# Mutations in an antibody Fv directed at a bacterial acetyltransferase

The target is a bacterial GCN5-related N-acetyltransferase.

Target sequence: MNITLSFELKNIDWIKVAEIFEKAPLGTREPEKLSRAAANSELVCFAKDGNEFIGFARAISDGEFQAAIYDLCILPEYQSHGLGKKMMTAMMEKLGAVNVILYAVPGKEGFYKKFGFTPMLTAMGCFKDEAGMIERGYLEG

Starting Fv, with heavy (H:) and light (L:) chains each numbered sequentially: VH: EVQLQESGPSLVKPSQTLSLTCSVTGDFSKIRFWSWIRKFPGNKLEYMGYIMINGYTDYHPSLKSRISITRDTSKNQYYLQLNSVTTEDTATYYCASTQLGVWGAGTTVTVSS VL: DIVLTQSPATLSVTPGDSVSLSCRASQSEIIFIHWYQQKSHESPRLLIKYTQERVSGIPSRFSGSGSGTDFTLSINSVETEDFGMYFCQQFDVDTATFGGGTKLEIK

Here is the predicted structure of the unmutated complex.
Amino acid sequence: MNITLSFELKNIDWIKVAEIFEKAPLGTREPEKLSRAAANSELVCFAKDGNEFIGFARAISDGEFQAAIYDLCILPEYQSHGLGKKMMTAMMEKLGAVNVILYAVPGKEGFYKKFGFTPMLTAMGCFKDEAGMIERGYLEG
Amino acid sequence: EVQLQESGPSLVKPSQTLSLTCSVTGDFSKIRFWSWIRKFPGNKLEYMGYIMINGYTDYHPSLKSRISITRDTSKNQYYLQLNSVTTEDTATYYCASTQLGVWGAGTTVTVSS
Amino acid sequence: DIVLTQSPATLSVTPGDSVSLSCRASQSEIIFIHWYQQKSHESPRLLIKYTQERVSGIPSRFSGSGSGTDFTLSINSVETEDFGMYFCQQFDVDTATFGGGTKLEIK
């Protein structure tokens, strides 16, 4: 294994990155739409094994007050090796002293507590697929 | 740019509490983790722990029973308290950002009777 | 805890030599190594982040590499200003450790 992190948007194979979402799993992302979403994100994090993309995360941030982390995903064969923790550590460091929010995959909330996250009591979500989000446990039914 | 400066006593007696202050100046809006690190005689570095901007702390397991890291946001200061010191705590103490591109100058503390 | 073992403890070289400094991890998970230089009477200076990312302003003669448990800081054509201590480090929110250091000194 030759695992590295990269924070730059150059020479990205977005088809391969989108495959990470499918396999992790974290849902489906169209490669071109994902590329545009990443370009509009203040921070991106790629994990690579040699030249192969194996992990991804991004954050939206205004650089002053608020940030949100999205799309943390890692190929299954690279999970449980501490890579997610390393990617989150790097993301939190690079975001600076702004407020940071996220919504975790249901059942994975404990992972984020080690980074200083606390469950939000007043978070509100407006999702395109509300019924699906309720079924998957992200929203209250 | 961010600048860090440690201050506190240079001599502390065994069994006493070591208290150090890290004063922060400049644009600290980019720093989330505030760390204390010490360098022993013989050039060994030990990461002691950190405090996050929201007050969350994490400490090296060997120090958990006697270390406290706190902050005063109104003064832009971070504090280290190390209880029940021994001569083995003699070191140069640094405060630093956890991305560690920014370190204080260090303050040498001798623990001796 | 992850233990970082640096070797050699002391490396004596002549300016112009190229050198490699080793950092070996006690393996349990994927890690990334940061490298620091500390000259006499100075604070540590960060050289390399995340195993291979050179920090802005660090000369190109410094490079980092490695995978698994074996990591290397390379200095191509050592200059007189490069002598001093070199430390490797890993950091995570629940674990952080430094290597024991390598002293780079003039032969």

No binding was measured; all structures and effects described here are computed predictions.

## 1. L:I30->L/L:Y50->L

L:I30->L/L:Y50->L seems to diminish predicted affinity, and the starting design is retained. L:L30 keeps its packing partners but loses a backbone hydrogen bond to target H81. Whereas L:Y50 lies against target L5, F7 and A90 and hydrogen-bonds to E93, the smaller leucine reaches only F7. Either loss could be responsible.

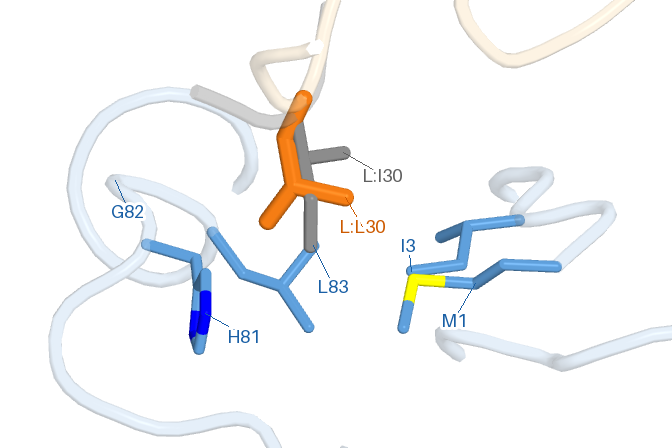
L:I30->L near target I3, H81 and L83, with the old side chain gray, the new one orange and target residues blue. In every panel, a dashed line is a polar contact in that particular model; the text goes by what most predictions agree on, which may be fewer bonds.

## 2. H:R32->Y/L:Q52->H

Compared with the starting design, the binder carrying H:R32->Y/L:Q52->H shows a predicted loss of affinity and is set aside. H:R32 hydrogen-bonds to the target backbone at M92, G96 and V98, while tyrosine bonds only at F115. Since L:H52 preserves the contact with target T4, losing arginine's multiple donors is the likelier cause.

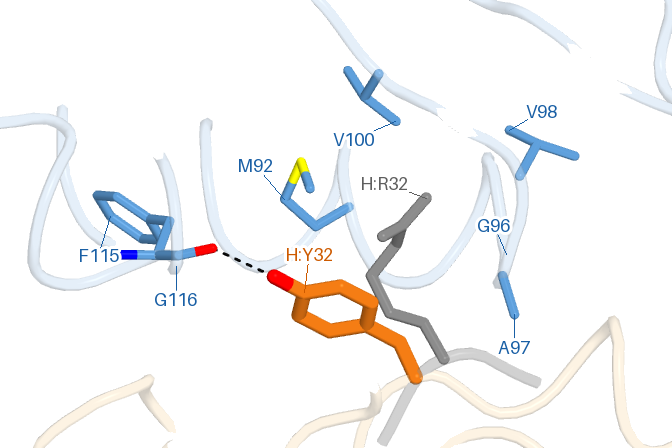
H:R32->Y among target M92, G96, V98 and F115.

## 3. L:F32->Y/L:Y50->F

Carrying L:F32->Y/L:Y50->F, the binder is expected to attach about as firmly as before, and the pair is not adopted. The pose shifts, and L:Y32 bonds to the backbone of target K86. L:F50 loses the hydrogen bond to target E93 but rests against A90, E93 and K94, suggesting that its ring matters more than the hydroxyl.

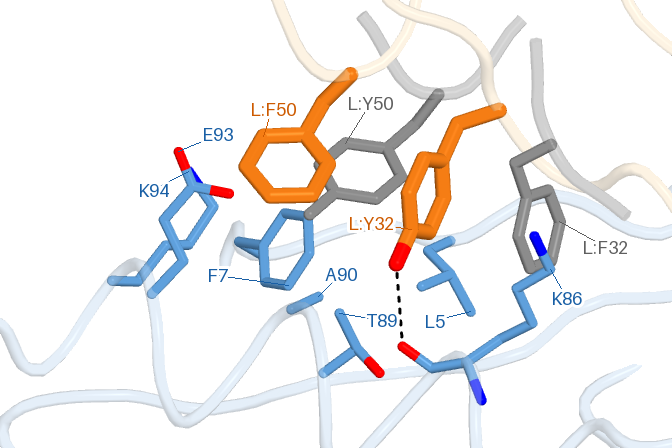
L:F32->Y/L:Y50->F beside target L5, K86, A90 and E93.

## 4. H:T98->N/H:Q99->D

H:T98->N/H:Q99->D appears to lower modelled affinity and is discarded. Position H:98 has little contact in either form. H:Q99 bonds to the backbone of target E93, whereas aspartate only grazes that glutamate, perhaps because it lacks a side-chain donor and shares its charge.

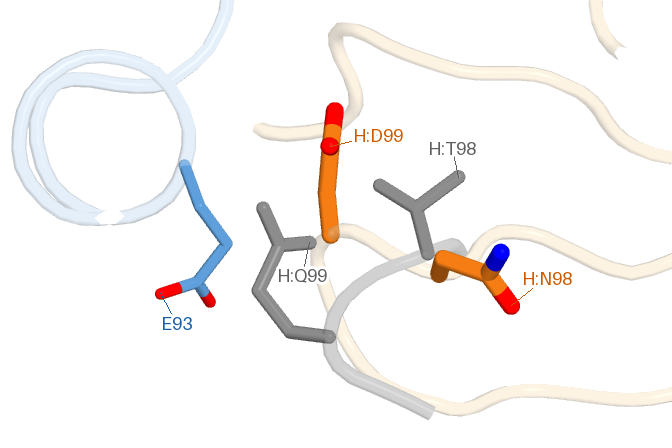
H:T98->N/H:Q99->D near target E93.

## 5. H:M52->Q/H:Y56->F

Relative to the starting design, the binder with H:M52->Q/H:Y56->F gains predicted affinity and becomes the best design so far. H:Q52 replaces methionine's packing on target F115 with a hydrogen bond to its backbone, a natural role for an amide. H:F56 contacts target K114 as well as G116. Either mutation may contribute, and the gain comes despite a lost backbone bond between H:S29 and target A97.

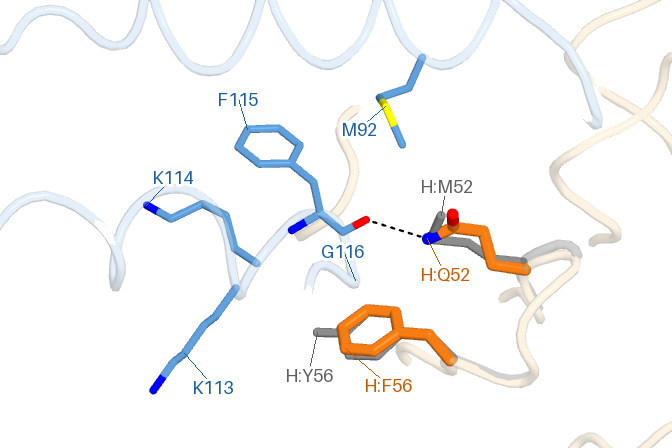
H:M52->Q/H:Y56->F beside target K114, F115 and G116.

## 6. H:Y50->D/L:I31->E

With H:Y50->D/L:I31->E, the binder is predicted to attach far less firmly, so the round 5 design stands. The original residues only brush target K114 and K86, respectively, and the variant cannot be placed reliably. The contacts leave this large loss unexplained.

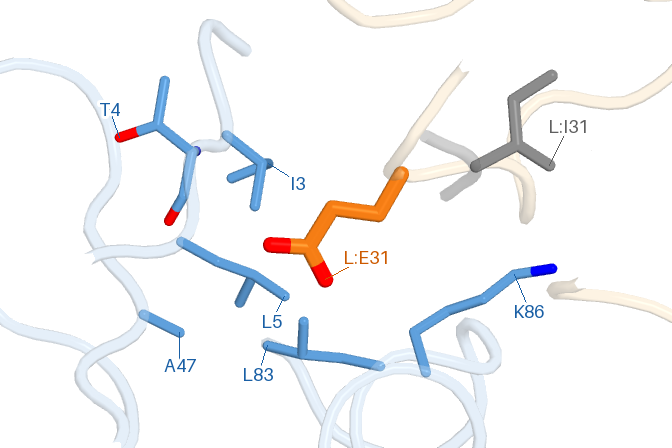
L:I31->E, overlaid on the earlier design's pose, near target I3, L5, L83 and K86.

## 7. L:I30->W/L:F32->M

L:I30->W/L:F32->M seems to leave predicted affinity intact and is not carried forward. The large tryptophan extends to target M1, Y78 and K86, while methionine gives up phenylalanine's contacts with I3 and L83. Gains and losses plausibly cancel.

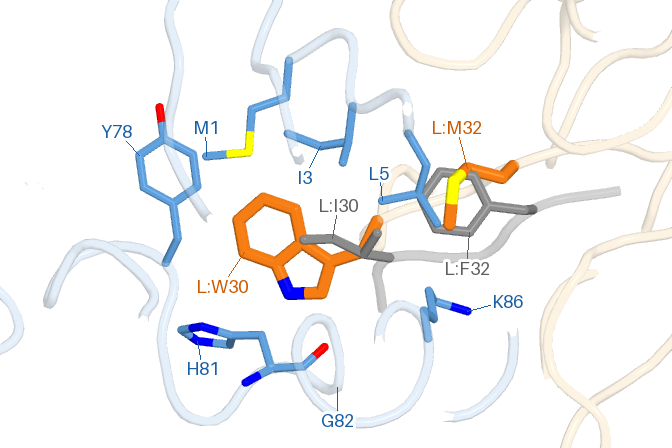
L:I30->W/L:F32->M among target M1, I3, L5, Y78 and H81.

## 8. L:F91->Y/L:D92->I

Against the best design so far, the binder bearing L:F91->Y/L:D92->I shows essentially no change in computed affinity and is not kept. L:Y91 adds a hydrogen bond to target E93, but L:I92 forfeits aspartate's salt bridges to K85 and K86. One polar gain may offset a loss next door.

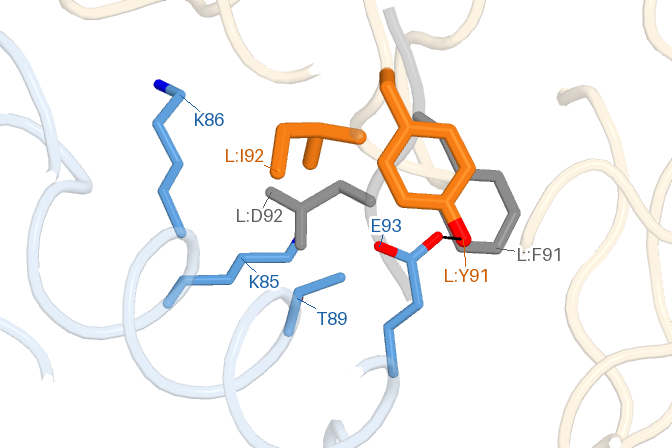
L:F91->Y/L:D92->I beside target K85, K86, T89 and E93.

## 9. H:I53->F/L:F91->H

Carrying H:I53->F/L:F91->H, the binder is expected to attach more firmly, and both mutations join those of round 5. The larger H:F53 covers target V98 in addition to A97. L:H91 exchanges packing on target T89 for a hydrogen bond to E93, and its backbone bonds to K86. A ring that can donate a hydrogen bond probably suits this charged helix, although neither mutation is tested alone.

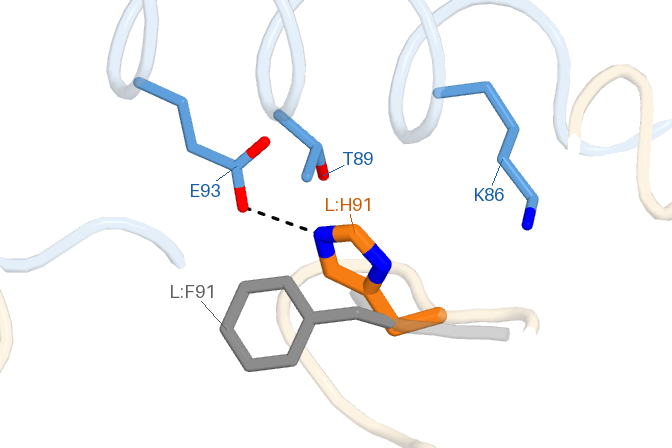
L:F91->H near target K86, T89 and E93.

## 10. H:Q52->R/L:I31->N

H:Q52->R/L:I31->N appears to reduce predicted affinity sharply, leaving the round 9 design in place. In that design, H:Q52 bonds to the backbone of target F115, and L:I31 nestles among I3, L5, L83 and K86. No dependable pose emerges for the variant, so a mismatch between asparagine and this largely nonpolar patch remains conjecture.

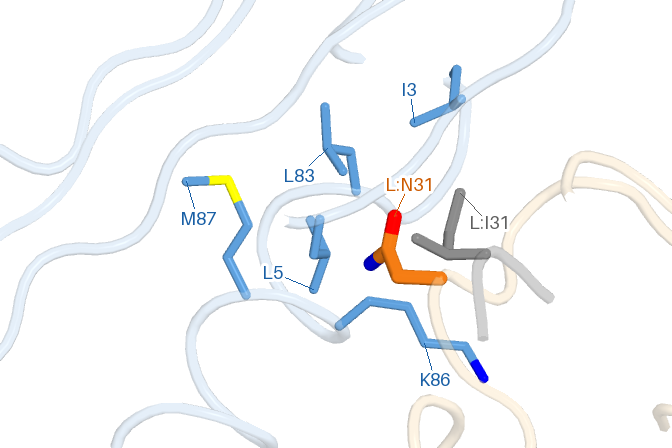
L:I31->N, superimposed on the earlier design's pose, among target I3, L5, L83 and K86.

## 11. H:Q99->G/L:Y50->R

In comparison to the best design so far, the binder with H:Q99->G/L:Y50->R loses modelled affinity and is dropped. H:Q99 now has little contact to lose. L:R50 still meets target F7 and A90, but lacks tyrosine's bond to E93 and brings positive charge close to K94, which probably repels it.

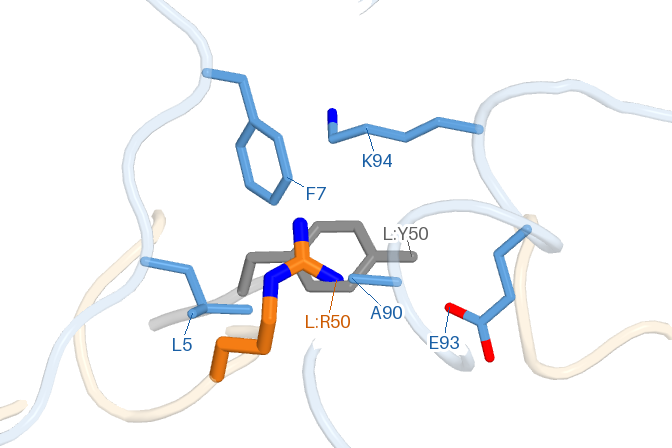
L:Y50->R beside target F7, A90, E93 and K94.

## 12. H:F53->I/L:I31->F

With H:F53->I/L:I31->F, the binder is predicted to hold the target less firmly, and neither mutation is retained. Reverting to H:I53 removes the contact with target V98. L:F31 keeps target K86 but loses I3, L5 and L83, suggesting that this patch selects for shape as well as hydrophobicity.

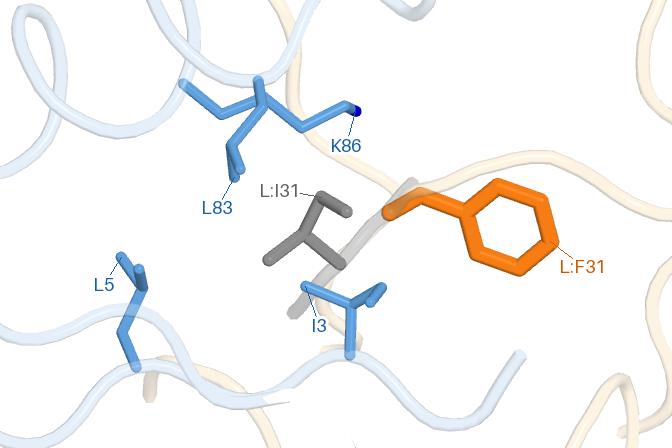
L:I31->F near target I3, L5, L83 and K86.

## 13. H:I31->Y/L:V93->E

H:I31->Y/L:V93->E seems to weaken computed affinity and is set aside. Position H:31 only skims target A97 in either form. L:E93 contacts target K85 but abandons valine's packing against K114 and F115, and several light-chain hydrogen bonds to K86 disappear. A small nonpolar residue may fit better here despite the nearby lysines.

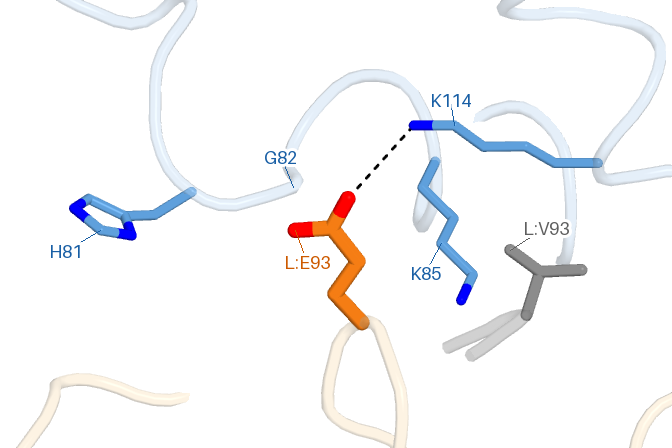
L:V93->E, with the old binder laid onto the new pose, near target H81, K85 and K114.

## 14. L:I31->D/L:Y50->Q

Compared with the best design so far, the binder carrying L:I31->D/L:Y50->Q shows a large predicted loss of affinity and is rejected. L:D31 retains only a faint contact with target K86. L:Q50 scarcely reaches target L5 and A90 and makes no bond to E93. Removing packing at both sites probably accounts for the size of the loss.

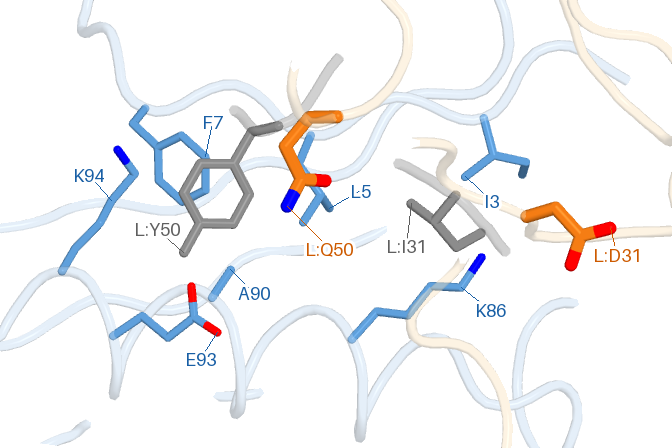
L:I31->D/L:Y50->Q among target I3, L5, F7, K86, A90 and E93.

## The final design and what the predictions favor

The best design overall is that of round 9, which carries H:M52->Q/H:I53->F/H:Y56->F/L:F91->H and is predicted to bind far better than the starting Fv.

Final sequences: VH: EVQLQESGPSLVKPSQTLSLTCSVTGDFSKIRFWSWIRKFPGNKLEYMGYIQFNGFTDYHPSLKSRISITRDTSKNQYYLQLNSVTTEDTATYYCASTQLGVWGAGTTVTVSS VL: DIVLTQSPATLSVTPGDSVSLSCRASQSEIIFIHWYQQKSHESPRLLIKYTQERVSGIPSRFSGSGSGTDFTLSINSVETEDFGMYFCQQHDVDTATFGGGTKLEIK

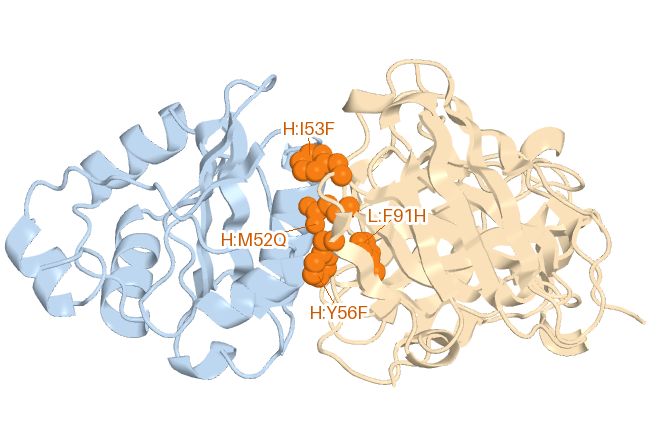
The final complex, with the target pale blue, the binder pale orange and side chains that differ from the start as orange spheres.

On the heavy chain, the predictions favor hydrogen-bond donors facing the backbone of target loops: H:R32 at G96 and V98, H:Q52 at F115, and H:N54 at G116. Beside them, the aromatic H:F53 covers target A97 and V98, and H:F56 covers K114 and G116.

On the light chain, they favor a branched aliphatic L:I31 against target I3, L5 and L83, an aromatic ring at L:50 over A90, and a small nonpolar L:V93 against K114 and F115. The target's charged helix is met by the donor L:H91 at E93 and by the acidic L:D92 and L:D94 at K85.

Polar or acidic residues at L:31 are best avoided, as they accompany every large predicted loss, and phenylalanine there also appears unfavorable. So do nonaromatic residues at L:50, including a positive charge beside target K94. Because every round changes two positions, these preferences for individual residues remain inferences.